The target is the catalytic region of a bacterial integrase.

Target sequence: MESGAPGELLSADTFFVDTLKRGGKVYLHAVVDTFGSYAFGFLHVSKQPEAAVAVLHNDVLPFYRALDLPVKAVLTDNGREFCGTEKHPYELYLDLNAIEHRRTKVRTPKTNGFVERFNGTVLEEFFRVKMRETFYETVEALQADLDAWLFHYNTERPHMGYRNMGRRPIETVMSFVSQEG

Starting minibinder sequence: GNQDLIGEIVGLTMRAQAGPTPGEIVEQIVEAKSLIRRTQNATDITREERRRLLKALREVLAALQAAQ

Here is the predicted structure of the unmutated complex.
């Protein structure tokens, strides 16, 4: 099922970025809205559930709450940062927020295509460029530059997909909010 | 409100699952009981939200007490 509204179905994934000389391995915890490709990204040294929950709690849910839009479902793969028993922190977080946890089926890559496309884009346009130009000593410094790139991605970069039709992700979200409100 | 309580409950659950020391378990039990009181007394959450939060809190409290 494809989404018919912002917040109806989000896609989440964890992507290995690189190893910082003093910070160790760094992962991108990405969340992408399947309605208009609006994207969130949180860098962390861990791919444990705490980081996956943090991006939802600190960035994703506040964004939709400010727009008075429910988050109805999140699609992930079967990674250990997302899946476990009902006591798994990610499962618990979604359950307490009344958000459906959808999991990709075995060998169904198209169902998670939104976050895969975003991961490819952020790798090519941000990580490969900035990390060759700048020595990052901390994850926080890399996150600050990523935040600036995400602002560009969401508010300045046109998307030519069917739903966006050349609009920026924020424009697609706000067009929906205007018609509903 | 509900979002703040959810964040605290999930955070407590993560710490309870991380192999806490005996002293940390005692502190986490106190925290769980405090969160139960705050959830019971909250005026800005629905009845259904309160029920979900309390269920999760009672489960983590029971797990902490069993680990003691």

Nothing here was tested at the bench: all structures and effects on binding are a model's predictions.

Problem: Evaluate how Q17Y affects this binder compared with the parent, meaning the best design so far, here the starting sequence.

Solution: It probably underperforms the parent. Gln17, in the binder's first helix, hydrogen bonds to the backbone of Lys87 in a target loop. Tyr17 instead rests against target His88 and Pro89, and binder Ile6, Val10 and Leu53 each lose a contact. The ring's new packing, even with binder Thr13 reaching target Pro89, apparently fails to repay these losses.

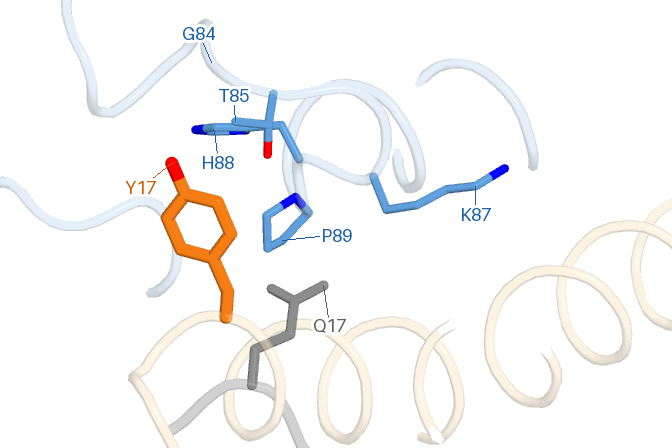
Q17Y near target Lys87, His88 and Pro89, with the old side chain gray, the new one orange and target residues blue, as in all close-ups. In every panel, a dashed line is a polar contact in that particular model; some don't hold up in repeat predictions, and the text doesn't count them.

Problem: Would M14I+E59D likely compromise the binder's hold on the target?

Solution: Unlikely; the hold is predicted to tighten. In helix 1, Ile14 keeps Met14's contacts with target Glu50 and Pro89 but gives up Val53. In helix 3, Asp59 remains near the like charge of target Glu86, as Glu59 was, and adds contact with Lys87. A less flexible hydrophobic side chain and an acid beside a lysine could each help, but their effects cannot be separated. This mutant becomes the parent.

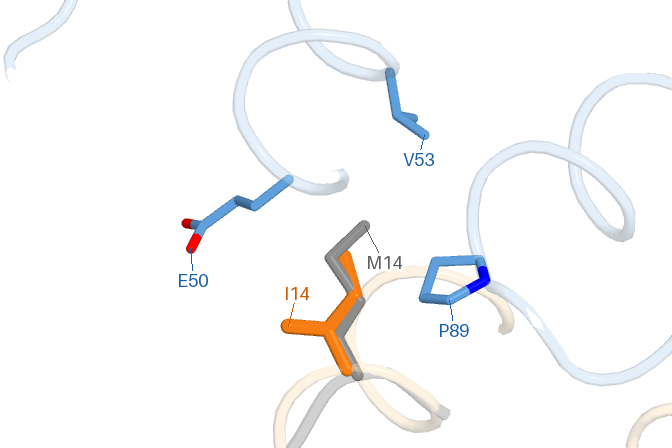
M14I with target Glu50, Val53 and Pro89.

Problem: Classify the effect of I14A+R52V on interface affinity: enhancing, neutral, or detrimental?

Solution: Strongly detrimental, by prediction. The mutant has no reliable docked position, so its contacts are unknown. Alanine removes most of the side chain that meets target Glu50 and Pro89, while valine replaces a helix 3 arginine that grazes target Asp95, Leu96 and Ala98. Either loss could be responsible.

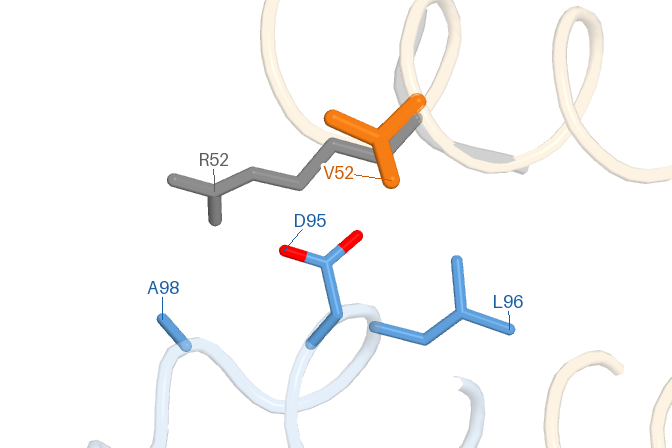
R52V overlaid on the parent's pose, with target Asp95, Leu96 and Ala98.

Problem: Evaluate how I9T affects this binder compared with the parent.

Solution: It probably falls far short, and the model cannot place it with confidence. Binder Ile9 only brushes target Leu96, so lost contact hardly explains the size of the drop. Threonine is more polar and less suited to helices, and may unsettle helix 1 in this parent.

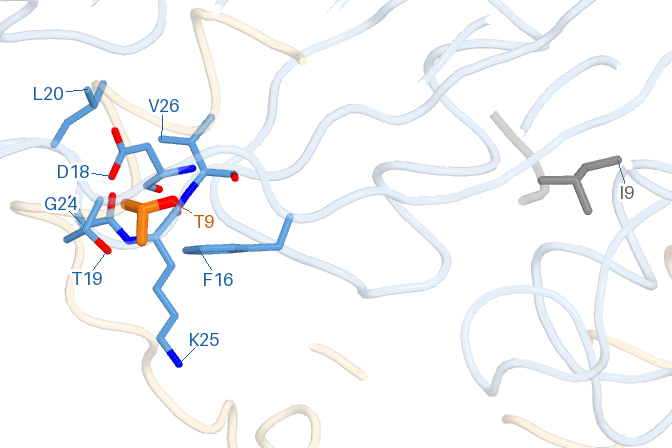
I9T overlaid on the parent's pose, with target Phe16, Asp18, Thr19, Leu20 and Gly24 to Val26.

Problem: Would G7P likely compromise the binder's hold?

Solution: Yes, the predicted hold is much weaker, with no dependable binding arrangement. Binder Gly7 lies within helix 1, just touching target His57. Proline cannot donate a backbone hydrogen bond, so it plausibly distorts the helix that supplies most of the interface.

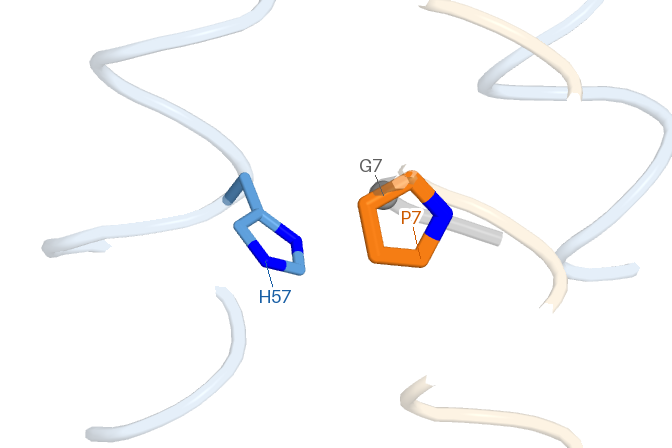
G7P beside target His57.

Problem: Classify the effect of N2K on affinity: enhancing, neutral, or detrimental?

Solution: Enhancing, by prediction. Asn2, at the start of the binder's first helix, skims target Leu96, whereas Lys2 has no lasting contact with the target. The contacts do not explain the gain, which might come from overall charge or the helix itself. The new parent carries N2K, M14I and E59D.

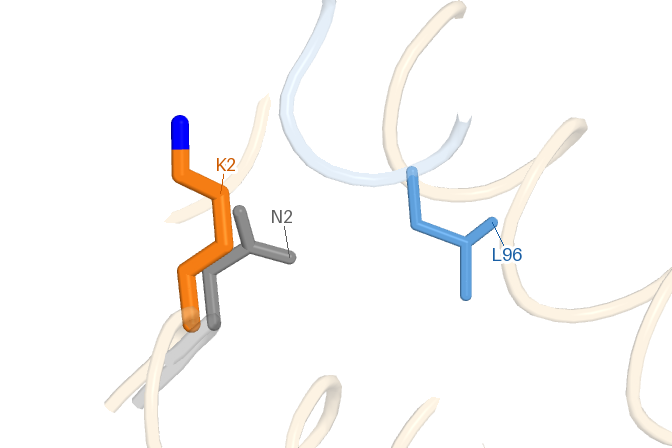
N2K with target Leu96.

Problem: Evaluate how I9T affects the binder now that the parent carries Lys2.

Solution: It probably underperforms the parent, though less severely than before. Thr9 brushes target Leu96 just as Ile9 does. In helix 3, binder Arg52 gains a hydrogen bond to the backbone of target Asp95, while binder Ala56 loses contact with Leu96. This exchange does not clearly account for the decline.

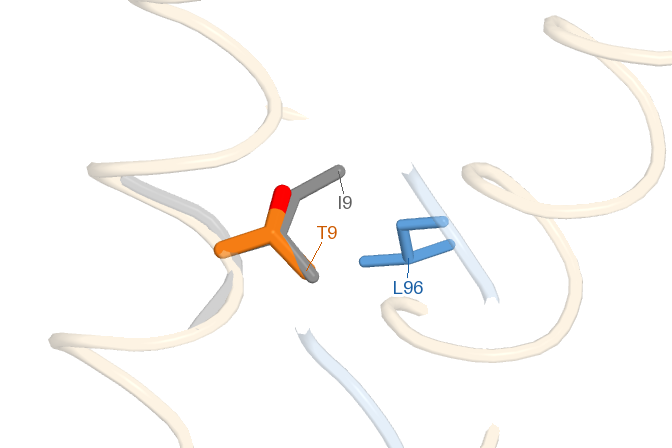
I9T beside target Leu96.

Problem: Would I14L likely compromise the binder's hold?

Solution: Yes, it is expected to weaken. Leu14 retains contact with target Glu50 and Pro89 and adds Pro49. Binder Val10 also reaches target Val53, binder Gln17 meets target Pro89, and binder Arg52 bonds to the target's Asp95 backbone. The extra contacts bring no predicted advantage, suggesting that isoleucine's shape, branched close to the backbone, suits this spot better.

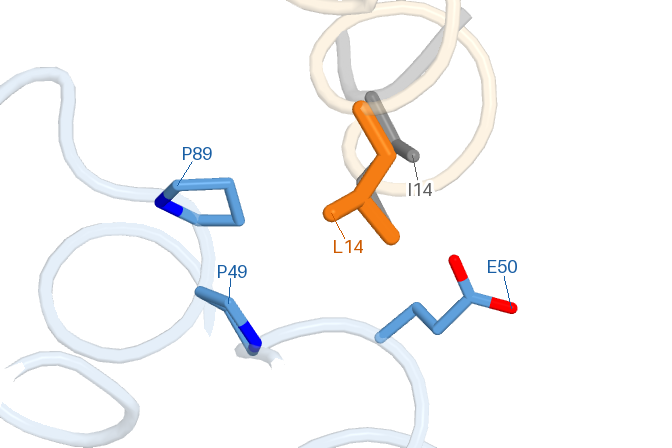
I14L with target Pro49, Glu50 and Pro89.

Problem: Classify the effect of I9T+V26P on affinity: enhancing, neutral, or detrimental?

Solution: Enhancing, by prediction. The contact changes repeat those of I9T alone: Thr9 still grazes target Leu96, binder Arg52 bonds to the target's Asp95 backbone, and binder Ala56 leaves Leu96. Position 26, in helix 2, has no persistent target contact as either valine or proline. Since I9T alone loses to the same parent, V26P makes the difference, perhaps by adjusting the binder's fold. Both edits join the parent.

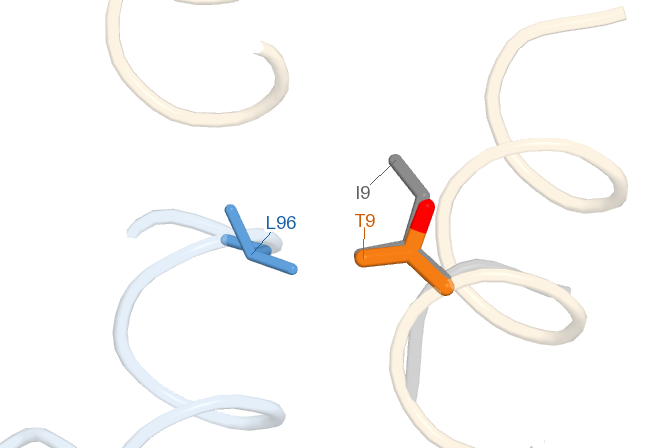
I9T next to target Leu96.

Problem: Evaluate how V10Y+I14R affects this binder compared with the parent.

Solution: It probably performs far worse, and its placement is uncertain. Binder Val10 nestles among target Val53, Pro89, Leu92 and Tyr93, with binder Ile14 one turn along against Glu50 and Pro89. Tyrosine may overfill the hydrophobic patch, and arginine may be too long and polar despite the nearby glutamate. Neither can be blamed alone.

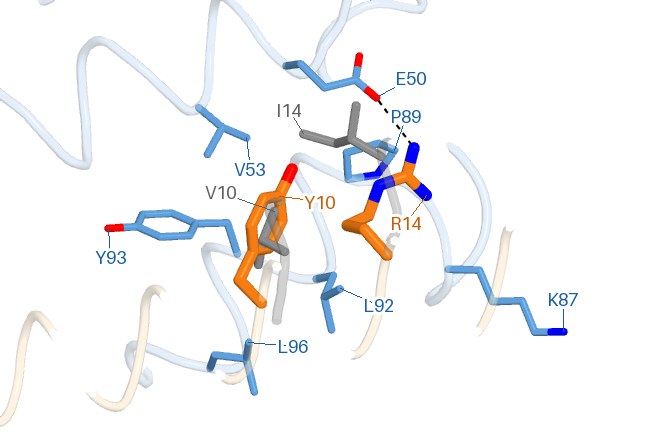
V10Y+I14R with target Glu50, Val53, Lys87, Pro89, Leu92, Tyr93 and Leu96.

Problem: Would T13V+T39S likely compromise the binder's hold?

Solution: Yes, a looser hold is predicted. In helix 1, Val13 lies against target Leu92 as Thr13 does, with a methyl replacing the hydroxyl. Position 39, in helix 2, stays without steady target contact. The unchanged contacts explain nothing here, and either edit could carry the cost.

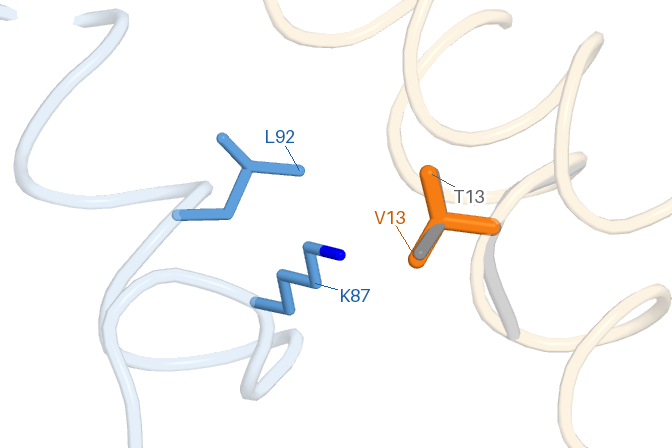
T13V with target Lys87 and Leu92.

Problem: Classify the effect of I6M+V10T on affinity: enhancing, neutral, or detrimental?

Solution: Strongly detrimental, by prediction, with no trustworthy docking. Binder Ile6 sits against target Tyr93, Leu96 and Asn97, next to the patch that binder Val10 fills. Methionine is more flexible than isoleucine, and threonine brings a hydroxyl into largely nonpolar surroundings. Either or both may disturb the central packing.

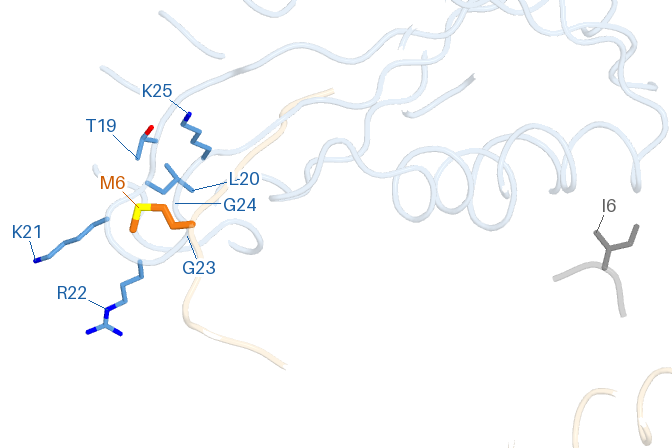
I6M overlaid on the parent's pose, with target Thr19 through Lys25.

Problem: Evaluate how T13Q+T39A affects this binder compared with the parent.

Solution: It probably trails the parent by a wide margin. Gln13 keeps contact with target Leu92 and adds a hydrogen bond to the Lys87 backbone, while Ala39, like Thr39, makes no regular target contact. The new bond does not rescue the mutant. A longer side chain may fit poorly at binder position 13, though T39A could also contribute.

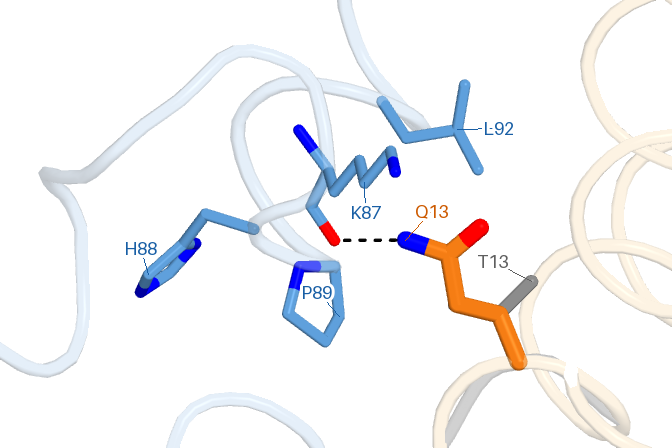
T13Q with target Lys87, His88, Pro89 and Leu92.

Problem: Would G7T+T13E likely compromise the binder's hold?

Solution: Yes, and severely, according to the model. Thr7 hydrogen bonds to target His57, which Gly7 only grazes, and Glu13 touches target Lys87 as well as Leu92. Binder Gln3 bonds to target Asn97 and binder Thr9 settles against Leu96, but binder Ala56 loses target Leu92. These mostly added contacts do not explain the drop; crowding or a charge beside Leu92 might.

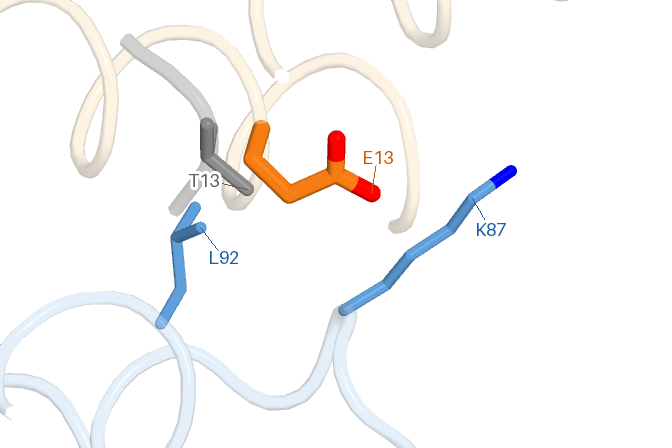
T13E with target Lys87 and Leu92.

Problem: Classify the effect of T13M on affinity: enhancing, neutral, or detrimental?

Solution: Strongly detrimental, by prediction, leaving no credible bound position. Methionine might seem a natural partner for target Leu92, which binder Thr13 contacts. This lone edit suggests instead that the site favors a short side chain, consistent with the large losses in the Gln13 and Glu13 mutants and the smaller loss with Val13.

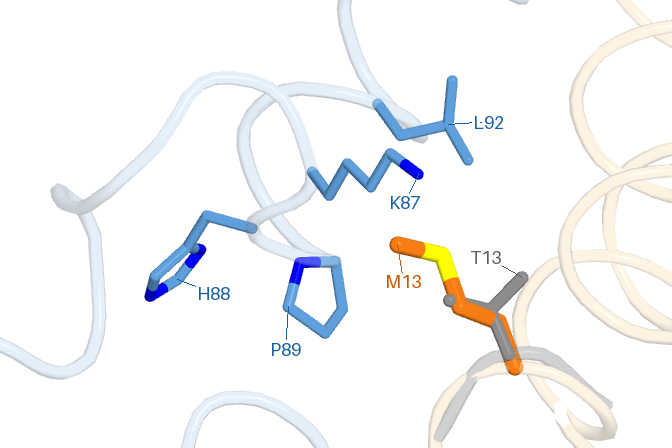
T13M with target Lys87, His88, Pro89 and Leu92.

Problem: Evaluate how T13P+L53M affects this binder compared with the parent.

Solution: It probably does far worse, and the model finds no convincing complex. Proline may kink helix 1 where binder Thr13 meets target Leu92. Methionine also replaces the helix 3 leucine that leans on target Leu96, but its separate effect is unknown.

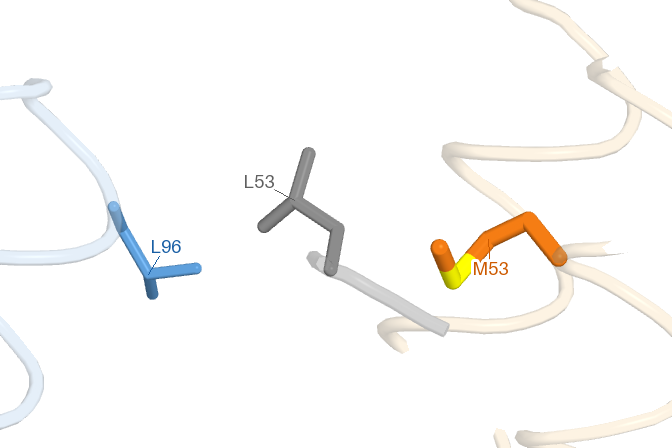
L53M overlaid on the parent's pose, with target Leu96.

Problem: Would Q17K likely compromise the binder's hold?

Solution: Yes, the modelled hold weakens greatly. Lys17 rests on target Pro89 and gives up Gln17's hydrogen bond to the Lys87 backbone, although binder Gln3 gains a bond to target Asn97. Tyrosine loses the same backbone bond, suggesting that it matters. A positive charge near target Lys87 may add a further penalty.

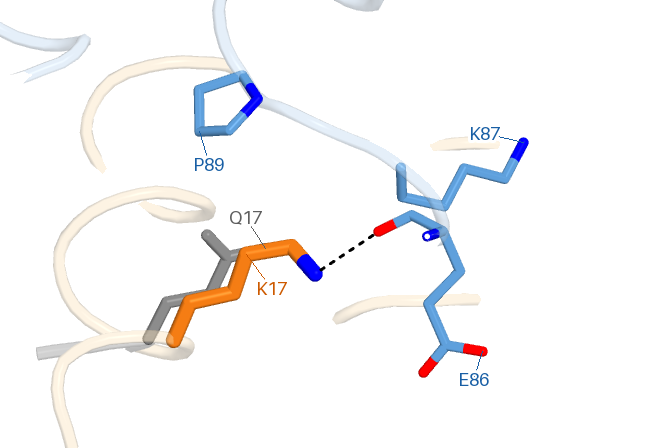
Q17K with target Glu86, Lys87 and Pro89.

Problem: Classify the effect of I14M+D59E on affinity: enhancing, neutral, or detrimental?

Solution: Detrimental, by prediction. Both edits restore starting residues. Met14 touches target Glu50 and Pro89 as Ile14 does, while Glu59 loses Asp59's contact with target Lys87 and sits near the like-charged Glu86. Binder Gln3 gains a bond to target Asn97. The result supports Ile14 and Asp59 as a pair without dividing the credit.

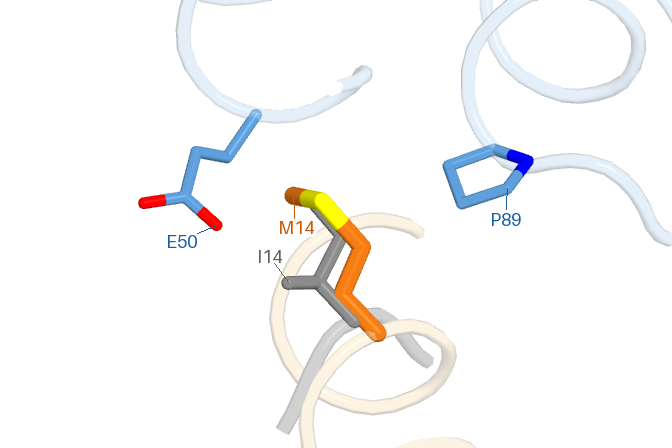
I14M with target Glu50 and Pro89.

The best design overall carries N2K+I9T+M14I+V26P+E59D. It has a confidently modelled interface and is predicted to bind far better than the starting sequence.

Final sequence: GKQDLIGETVGLTIRAQAGPTPGEIPEQIVEAKSLIRRTQNATDITREERRRLLKALRDVLAALQAAQ

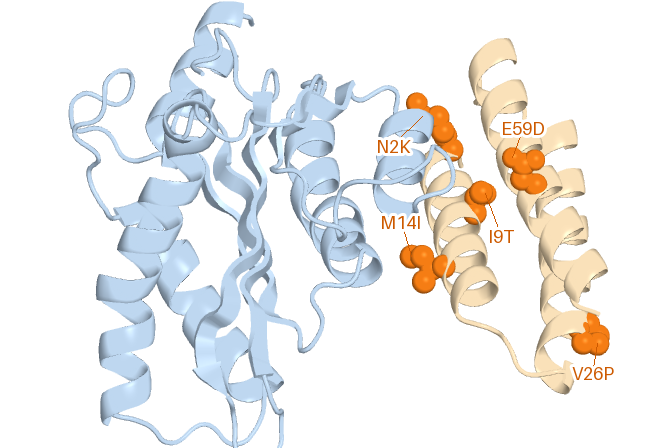
The final complex, with the target pale blue, the binder pale orange and side chains that differ from the start shown as orange spheres.

For this target, the predictions favor compact, branched side chains along one face of the binder's first helix. Ile6 meets target Tyr93, Leu96 and Asn97; Val10 fills the patch formed by Val53, Pro89, Leu92 and Tyr93; the small Thr13 lies against Leu92; and Ile14 covers Glu50 and Pro89. Polar residues flank this hydrophobic center, with binder Gln3 bonding to target Arg65 and binder Gln17 to the Lys87 backbone.

Helix 3 supports the interface through Leu53 on target Leu96, Ala56 on Leu92, Arg52 bonding to the Asp95 backbone, and the short acid Asp59 against Lys87. Binder Lys2 and Pro26 help without steady target contact, and Thr9 is favored only together with Pro26.

The predictions disfavor proline within helix 1, long side chains at binder position 13, leucine at 14, and replacements at 17 that lose the backbone bond. Mutants with bulkier or more polar residues at 10, or alanine or arginine at 14, also fare poorly, though only paired edits show this. Added contacts alone are a poor guide to predicted binding at this site.